Mutating a nanobody against a cyclophilin-like fold protein

The target was a cyclophilin-like fold protein from Gammaproteobacteria, possibly a single domain of a longer chain.

Target sequence: MYNIRITIGDRVVSACLEDSAATRDFMAQLPLNLDLEDYSATEKIAYLPHKLATDGAPSGINPEVGDVTYYAPWGNLALFYRDFGYSSGLVRLGRITGGLEHLGYRGSKLVKIERVPGN

The binder was a nanobody (VHH) with this starting sequence: EVQLVESGGGVVQPGRSLRLSCAASGFTLSNYGLHWVRQAPGKGLEWIGNILQSGRTHYNPSLKSLVTISRDDSTNTLYLQMNSLRAEDTAIYYCAKGASIAAGPDNLEYFDYWGKGTLVTVSS

This is the structural model for those sequences.
């Protein structure tokens, strides 16, 4: 229902987000410039300035490669580039639709997250 | 090899303060979430709090006023400062490394490495 892009230097990651309380709160914060940091070897994370409402979300999910998620306890996005086990408090927002390979960098990079404005 | 080694435990009088250390080797601790967990005699594990790779901290609400977690990246060491210690704070204290950002009080199985613990005994 919602399309976003994450710009990392000259590279773009595209995602499509479901319509939910969490995604509406997320979209209302865009555009954002955030540090997108590697965590372990499973996910990239960025902390949101404002927490998302998670009303109606399941208590947890099993993340899969390409999932765009929100971890409610710490208030962060988590973009998975490897599957992981069931995680209580993890909310799926949507999926990466293109450019997943651009999440392969190590460390932290400043990224811009924005609505797709008719690109 | 990943190792976590706690130190600084011992016997302390009620009302006193104590700082525990957790020396990390085999990884750079600022790339991961680091957690303190304790186990009182005959009890289950109780999550104390964390410091995430960003430096953000979170605490068990029941302990928030009594503890502070910090780290020193130059020595790859995690700290737990405990104040106003009570007899109920007697426990083995562990540091643990999270395998995912979701490791924490609701997902204790996602701590991939643990120290062997340091005993704190609070007695008069």
């Amino acid at each position: 229902m919602y399309n976003i892009r994450i710009t990392i230097g000259d590279r773009v990651v595209s995602a499509c987000l479901e319509d939910s309380a969490a995604t509406r709160d997320f979209m209302a914060q865009l555009p954002l410039n955030l540090d997108l940091e590697d965590y372990s070897a499973t996910e990239k994370i960025a902390y949101l300035p404002h927490k998302l409402a998670t009303d109606g979300a399941p208590s947890g999910i099993n993340p899969e490669v390409g999932d765009v998620t929100y971890y409610a306890p710490w208030g962060n996005l988590a973009l998975f580039y490897r599957d992981f086990g069931y995680s209580s408090g993890l909310v799926r927002l949507g999926r990466i639709t293109g450019g997943l390979e651009h999440l392969g960098y190590r460390g932290s990079k400043l990224v811009k997250i924005e609505r797709v404005p008719g690109n | 090899e990943v190792q976590l080694v706690e130190s600084g435990g011992g016997v302390v009088q009620p009302g006193r303060s104590l700082r525990l250390s957790c020396a990390a080797s085999g990884f750079t601790l600022s790339n991961y979430g680091l957690h303190w967990v304790r186990q009182a005699p005959g009890k289950g594990l109780e999550w104390i709090g964390n410091i995430l790779q960003s430096g953000r901290t979170h605490y068990n609400p029941s302990l928030k006023s009594l503890v502070t977690i910090s780290r020193d990246d130059s020595t790859n060491t995690l700290y737990l400062q405990m104040n106003s210690l009570r007899a109920e704070d007697t426990a083995i204290y562990y540091c643990a490394k999270g395998a995912s950002i979701a490791a924490g009080p609701d997902n204790l199985e996602y701590f991939d490495y643990w120290g062997k613990g340091t005993l704190v005994t609070v007695s008069s």

The target's site combined strand residues, including Glu37, Tyr39, Glu43, Ile45, Tyr47 and Tyr71, with loops carrying Ser40, Pro73, Trp74 and Phe84 through Ser88. It offered aromatic rings for packing and polar groups for hydrogen bonding. The nanobody met it mainly through its three binding loops, CDR1, CDR2 and CDR3.

All structures here were modeled, so every effect on binding is a prediction rather than a measurement. Each design was made from, and compared with, the best one so far, called the reference. Mutated residues always belong to the binder, and their contact partners to the target. Numbering is sequential along each chain and follows no antibody scheme.

1. Ile101Phe changed a CDR3 residue that lay against the target's Tyr39, Ile45 and Trp74 and hydrogen-bonded through its backbone to Glu43 and Trp74. The interface after this mutation was predicted to be less stable, and the starting design remained the reference. The variant could not be placed reliably on the target, so no contacts explained the loss.

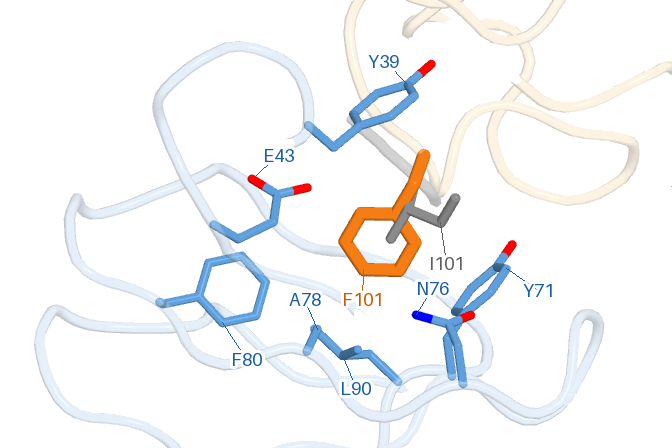
Ile101Phe is shown with the old side chain in gray, the new one in orange, and target residues including Tyr39, Glu43 and Tyr71 in blue. Throughout, dashed lines are the polar contacts of just the one model drawn; the discussion ignores those that don't recur across predictions.

2. Gly33Ser/Leu52Arg/Ser54Gly/Ser100Asp altered all three loops. The backbones of Gly33 and Ser100 had bonded to the target's Tyr39, Leu52 and Ser54 had rested on Tyr47, and Ser100 had also bonded to Glu43. Introduced into the reference, the set produced a loss in predicted binding and was dropped. No dependable binding geometry emerged, although an aspartate at 100 might have repelled the similarly charged Glu43.

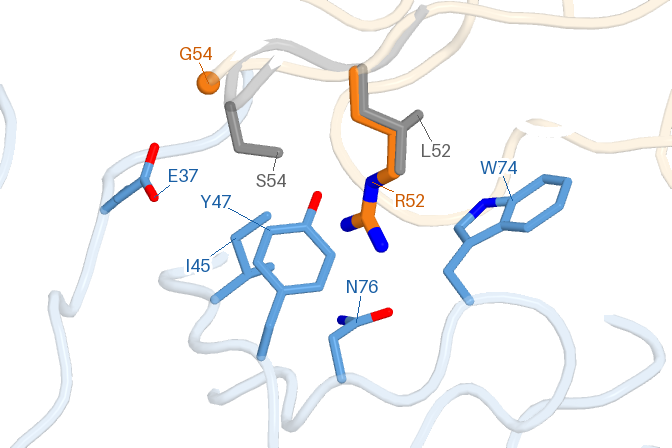
Leu52Arg and Ser54Gly are shown near target Glu37, Tyr47 and Trp74, with the variant laid onto the earlier design's pose.

3. Gln53Leu/Gly98Ala/Ala99Gly/Tyr110Asn changed CDR2 and CDR3. Gln53 had hydrogen-bonded to the target's Glu37 and Tyr47, Gly98 had grazed Tyr39, the Ala99 backbone had bonded to Ser40, and Tyr110 had covered Phe84 through Tyr86. Versus the reference, this variant was predicted to be the stronger binder, and all four mutations were kept. Leu53 lay against Glu37 and Tyr39, Ala98 made a backbone bond to Tyr39, and Gly99 retained the Ser40 bond. Asn110 kept the tyrosine's Phe84 contact and its bond to the Tyr86 backbone, and added a bond to Ser87. The new CDR3 hydrogen bonds may have helped, but no mutation was tested alone.

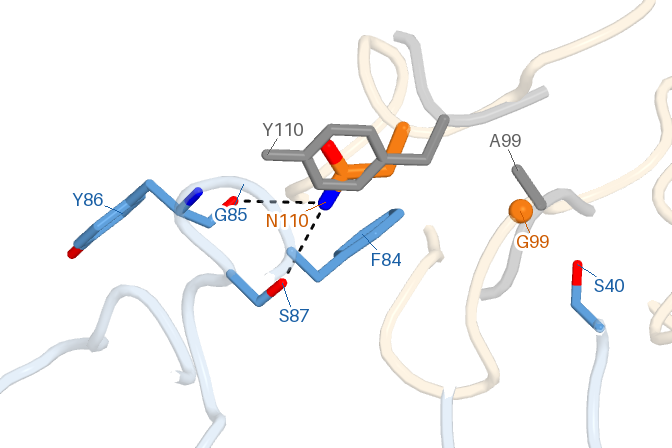
Tyr110Asn and Ala99Gly are shown with target Ser40 and Phe84 through Ser87.

4. Tyr32Ile/Gly33Met/Leu52Ser/His58Arg replaced CDR1 residues touching the target's Ser40 and Tyr39, and two CDR2 residues lying against Trp74. The modeled interface was plausibly less stable afterward, and the reference stood. The binder's placement was uncertain, so poorer packing around Trp74 was only a possible cause.

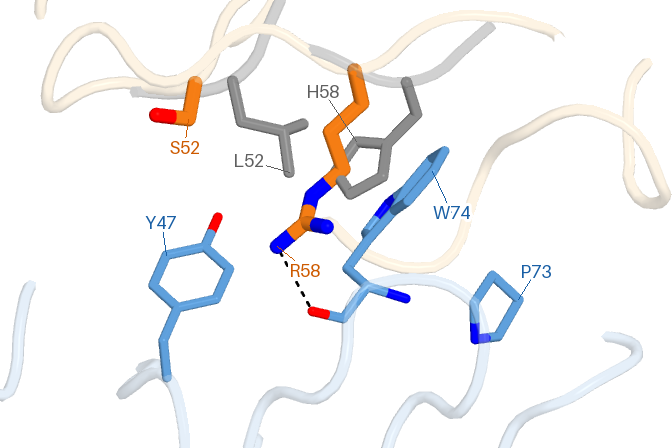
His58Arg and Leu52Ser are shown with target Tyr47, Pro73 and Trp74.

5. Leu29Asp put a charge at a CDR1 position that had no persistent target contact. It produced essentially no net change in predicted binding and was not adopted. Asp29 touched the target's Ser40, and the binder's Ser30 and Asn31 gained hydrogen bonds, including ones to Asp38 and Glu37. However, binder Tyr32 left Ser40 and binder Leu52 left Tyr47 and Trp74, so gains and losses may have canceled.

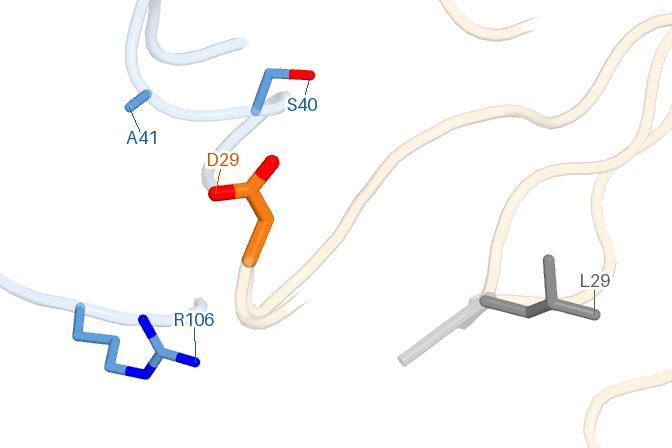
Leu29Asp is shown near target Ser40, Ala41 and Arg106, with the old binder laid onto the new pose.

6. Arg56Ile/Lys97Phe/Ser100Arg/Asn110Trp replaced polar residues in CDR2 and CDR3. Arg56 had leaned on the target's Tyr47, Lys97 had brushed Ser40, Ser100 had bonded to Glu43, and Asn110 to Tyr86 and Ser87. Against the reference, the variant was predicted to bind far more weakly and was discarded. It had no credible placement. Large side chains at 100 and 110 might have disrupted close polar contacts.

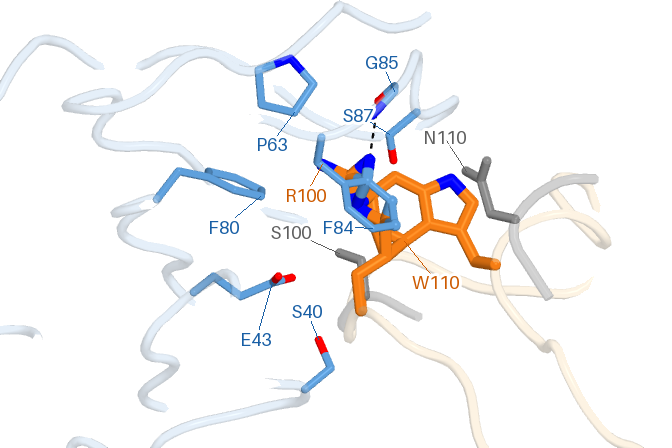
Ser100Arg and Asn110Trp are shown with target Glu43, Phe84 and Ser87.

7. Gly33Ala/Leu52Met/Gly99Lys/Ile101Phe changed two glycines whose backbones bonded to the target's Tyr39 and Ser40, and two aliphatic residues touching Trp74. The resulting interface was computed to be less stable, leaving the reference unchanged. The model gave no trustworthy contacts, though the tight backbone turns that glycine permits could have mattered at 99.

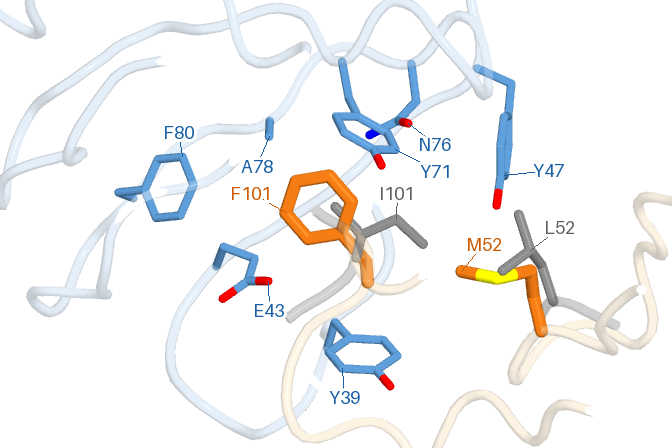
Ile101Phe and Leu52Met are shown with target Tyr39, Glu43 and Tyr47.

8. Leu53Asn/Arg56Phe/Ile101Met/Ala103Phe spanned CDR2 and CDR3. Leu53 had touched the target's Glu37 and Tyr39, Arg56 had met Tyr47, Ile101 had sat among Tyr39, Glu43, Ile45 and Trp74, and Ala103 had skimmed Tyr71 and Trp74. In the reference, these mutations produced a loss in modeled binding and were not kept. Asn53 bonded to Glu37 and Tyr47, Phe56 stayed on Tyr47, and Phe103 reached Phe84. Met101 kept its backbone bonds but traded packing against Glu43 and Trp74 for Tyr47. Binder Asn110 lost Phe84 and Ser87, suggesting that Phe103 may have competed with it for that loop.

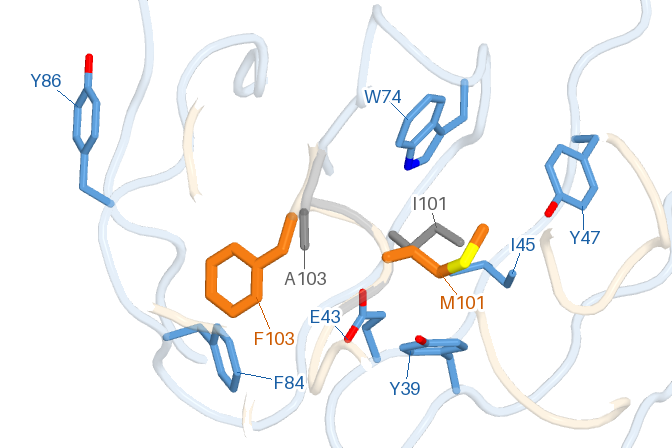
Ile101Met and Ala103Phe are shown with target Tyr39, Tyr47, Trp74 and Phe84.

9. Gly33Phe/Ile101Phe/Ala103Met/Asn107Trp changed CDR1 and CDR3. Gly33 and Ile101 had both contacted the target's Tyr39, Ala103 had only just reached Tyr71 and Trp74, and Asn107 had bonded to Tyr71 and the Ser88 backbone. Versus the reference, the variant was expected to be a much weaker binder and was dropped. No reliable complex was obtained, perhaps because four enlarged side chains could not fit together.

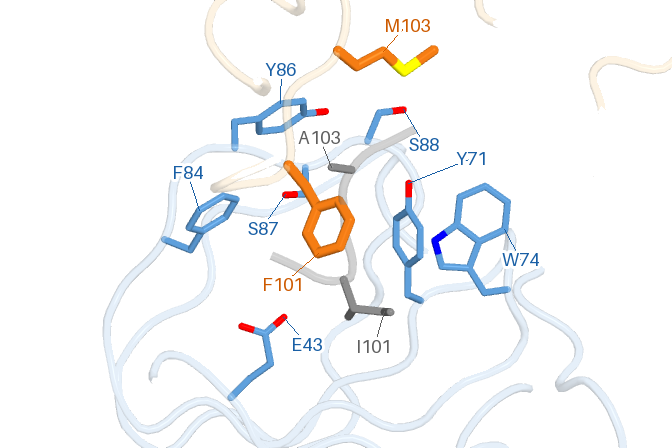
Ile101Phe and Ala103Met are shown near target Tyr71, Trp74 and Phe84, with the variant laid onto the earlier design's pose.

10. Gly33Tyr/Ser54Val/Gly99Thr/Ala102Phe replaced small residues in all three loops. The glycines had bonded to the target's Tyr39 and Ser40, Ser54 had grazed Tyr47, and Ala102 had nestled against Tyr71 and Leu90. The interface after these mutations was predicted to be far less stable, and the reference was retained. With the binding geometry unresolved, crowding at 33, 99 or 102 remained a guess.

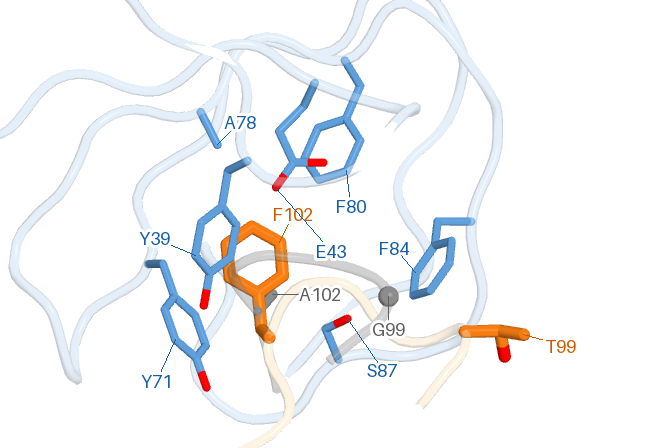
Ala102Phe and Gly99Thr are shown with target Tyr39, Tyr71, Phe80 and Phe84.

11. Leu29Asp/Gly33Leu/Ser54Ile/Ile101Phe also spanned all three loops. Leu29 had lacked a steady partner, Gly33 had bonded to the target's Tyr39, Ser54 had grazed Tyr47, and Ile101 had sat among Tyr39, Glu43, Ile45 and Trp74. Introduced into the reference, the set produced a large gain in predicted binding and was carried forward whole. Leu33 kept the backbone bond and added packing against Tyr39, Ile54 rested on Tyr47, and Asp29 brushed Ser40. Phe101 preserved its backbone bonds while contacting Tyr39, Ile45, Tyr47, Trp74 and Asn76. The binder's Asn31, Arg56 and Lys97 gained bonds to Asp38, Trp74 and Ser40, respectively. Fuller nonpolar coverage of the two tyrosines probably helped. Alone, Leu29Asp had been neutral and Ile101Phe had harmed the starting design, so the phenylalanine's value apparently depended on its neighbors.

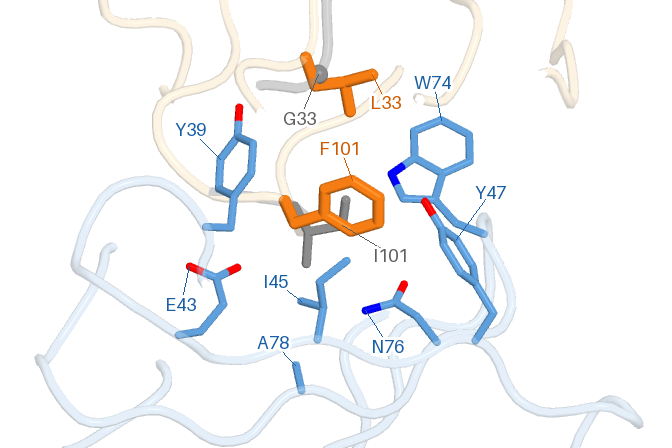
Ile101Phe and Gly33Leu are shown with target Tyr39, Ile45, Tyr47, Trp74 and Asn76.

12. Leu108Pro changed a CDR3 residue with no lasting target contact. Compared with the reference, the variant was predicted to be the stronger binder and replaced it. Pro108 had no steady partner either, but binder Ala102 took over from Gly104 in making a backbone bond to the target's Tyr71, and binder Asn107 bonded to the Ser88 backbone. Proline restricts backbone rotation and may have steadied a suitable loop shape.

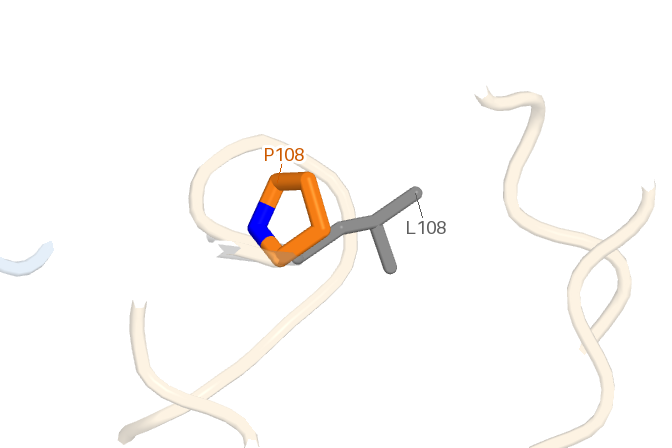
Leu108Pro is shown with no target residue close enough to be drawn.

13. Asn50Leu altered a CDR2 residue lying against the target's Trp74. The modeled interface was far less stable after this mutation, so Asn50 stayed. Leu50 still touched Trp74, but the binder's His35 and Pro105 lost that ring, and its Ala102 lost the bond to Tyr71. Although leucine is more hydrophobic, it seemingly disturbed the residues fitted around the tryptophan.

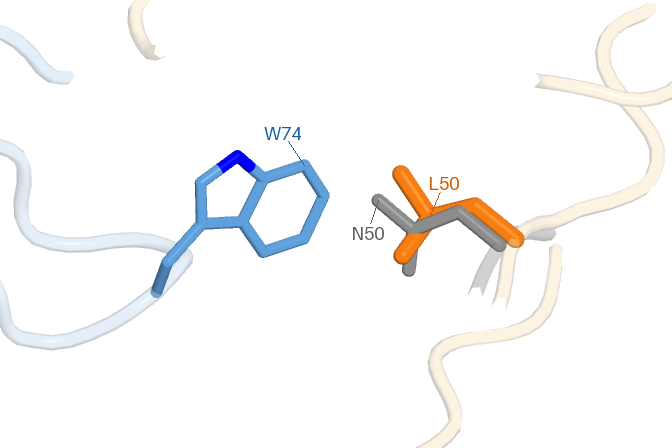
Asn50Leu is shown beside target Trp74.

14. Lys97Thr changed a CDR3 residue that hydrogen-bonded to the target's Ser40. Placed in the reference, it produced a loss in computed binding and was not kept. Thr97 merely brushed Tyr39, presumably being too short to replace the lysine's bond. Binder Asn31 and Ala102 also lost their bonds to Asp38 and Tyr71, and new CDR3 contacts with the target's Thr42, Tyr71 and Ser88 apparently did not compensate.

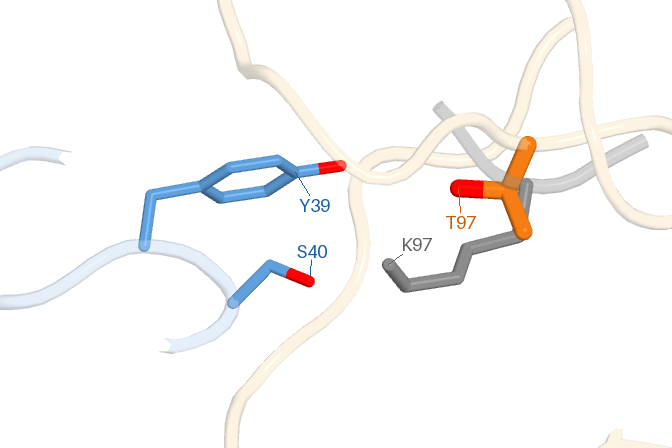
Lys97Thr is shown with target Tyr39 and Ser40.

15. Asp29Leu/Leu33Ala/Ala98Gly/Phe101Pro changed Asp29, which grazed the target's Ser40, and three residues contacting Tyr39. Versus the reference, the variant was predicted to be far weaker at binding and was discarded. It could not be positioned with confidence. Proline lacks both an aromatic ring and a backbone amide hydrogen, so it might have cost position 101 packing and hydrogen bonding, though its effect was not isolated.

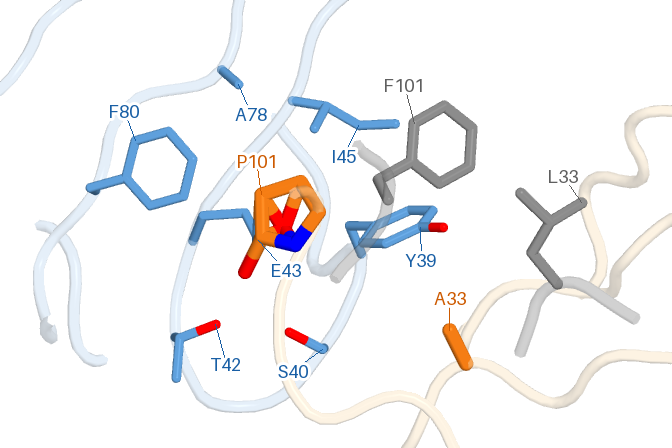
Phe101Pro and Leu33Ala are shown with target Tyr39, Glu43 and Ile45.

16. Asn31Phe/Arg56Ile/His58Phe/Phe101Leu involved all three loops. Asn31 had bonded to the target's Glu37 and Asp38, Arg56 and His58 to the backbones of Trp74 and Pro73, and Phe101 had filled the patch around Ile45. The interface afterward was predicted to be much less stable, and the reference stood. Phe31 only skimmed Glu37 and Tyr39, Ile56 had no steady partner, Phe58 kept just the Trp74 packing, and Leu101 no longer reached Asn76. Nonpolar side chains could not replace the hydrogen bonds at 31, 56 and 58, which likely contributed.

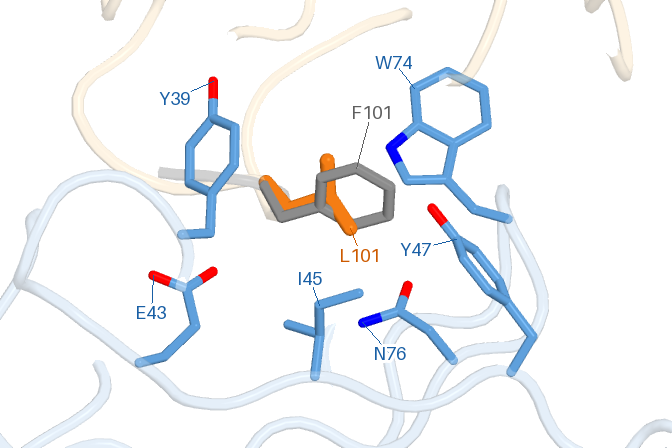
Phe101Leu is shown with target Tyr39, Ile45, Tyr47, Trp74 and Asn76.

17. Leu33Trp/Ile54Met/His58Leu/Lys97Thr replaced residues that lay against the target's Tyr39 and Tyr47 and bonded to Pro73 and Ser40, respectively. Introduced into the reference, the set produced a large loss in predicted binding and was dropped. No convincing placement emerged. Lys97Thr had been unfavorable alone, and a bulky Trp33 or the removal of His58 might have deepened the loss.

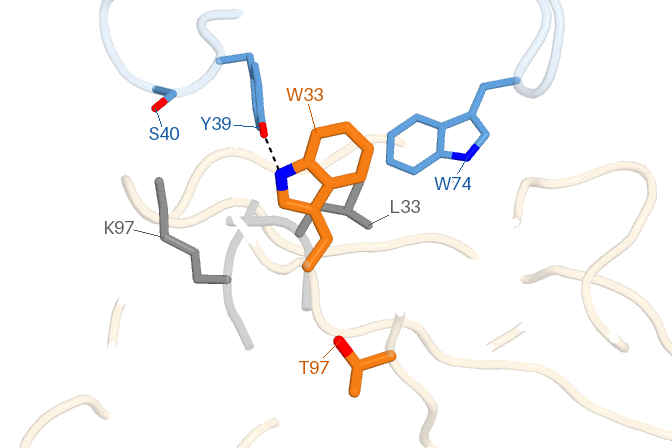
Leu33Trp and Lys97Thr are shown with target Tyr39, Ser40 and Trp74.

The best overall was design 12, which carried Leu29Asp/Gly33Leu/Gln53Leu/Ser54Ile/Gly98Ala/Ala99Gly/Ile101Phe/Leu108Pro/Tyr110Asn. Its interface was modeled with confidence, and it was predicted to bind far better than the starting nanobody.

Final sequence: EVQLVESGGGVVQPGRSLRLSCAASGFTDSNYLLHWVRQAPGKGLEWIGNILLIGRTHYNPSLKSLVTISRDDSTNTLYLQMNSLRAEDTAIYYCAKAGSFAAGPDNPENFDYWGKGTLVTVSS

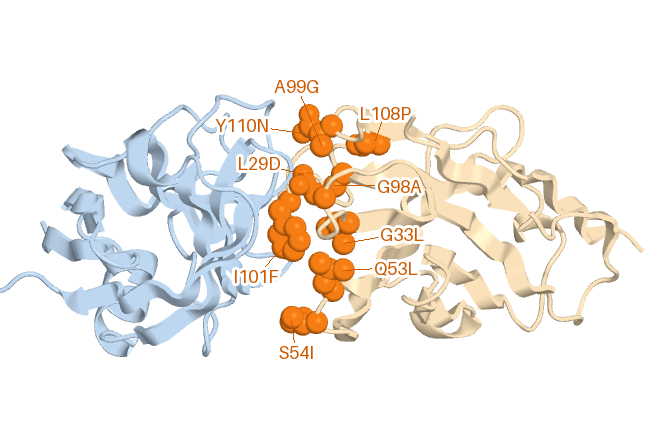
The whole final complex is shown with the target in pale blue, the binder in pale orange, and side chains that differ from the start as orange spheres.

For this target, the predictions favored a fitted nonpolar center. Binder Phe101 covered the target's Tyr39, Ile45, Tyr47 and Trp74, with binder Leu33 on Tyr39 and Leu52 and Ile54 on Tyr47. Phenylalanine at 101 was favored only in the combination that included Leu33 and Ile54. Around it, the preferred designs had small residues at binder positions 98, 99, 100 and 102, probably letting the CDR3 backbone approach closely enough to hydrogen-bond, and a proline at 108.

The predictions also favored keeping polar side chains around that center. The clearest cases were binder Asn50 beside the target's Trp74 and binder Lys97 reaching Ser40. Evidence for the binder's Asn31, Arg56, His58, Asn107 and Asn110 came only from combined mutations. Single mutations argued against leucine at 50 and threonine at 97. Combined ones argued, less certainly, against aromatic residues at 33, larger residues at 99 and 102, charges at 100, proline at 101, and trading the surrounding hydrogen bonds for hydrophobic bulk.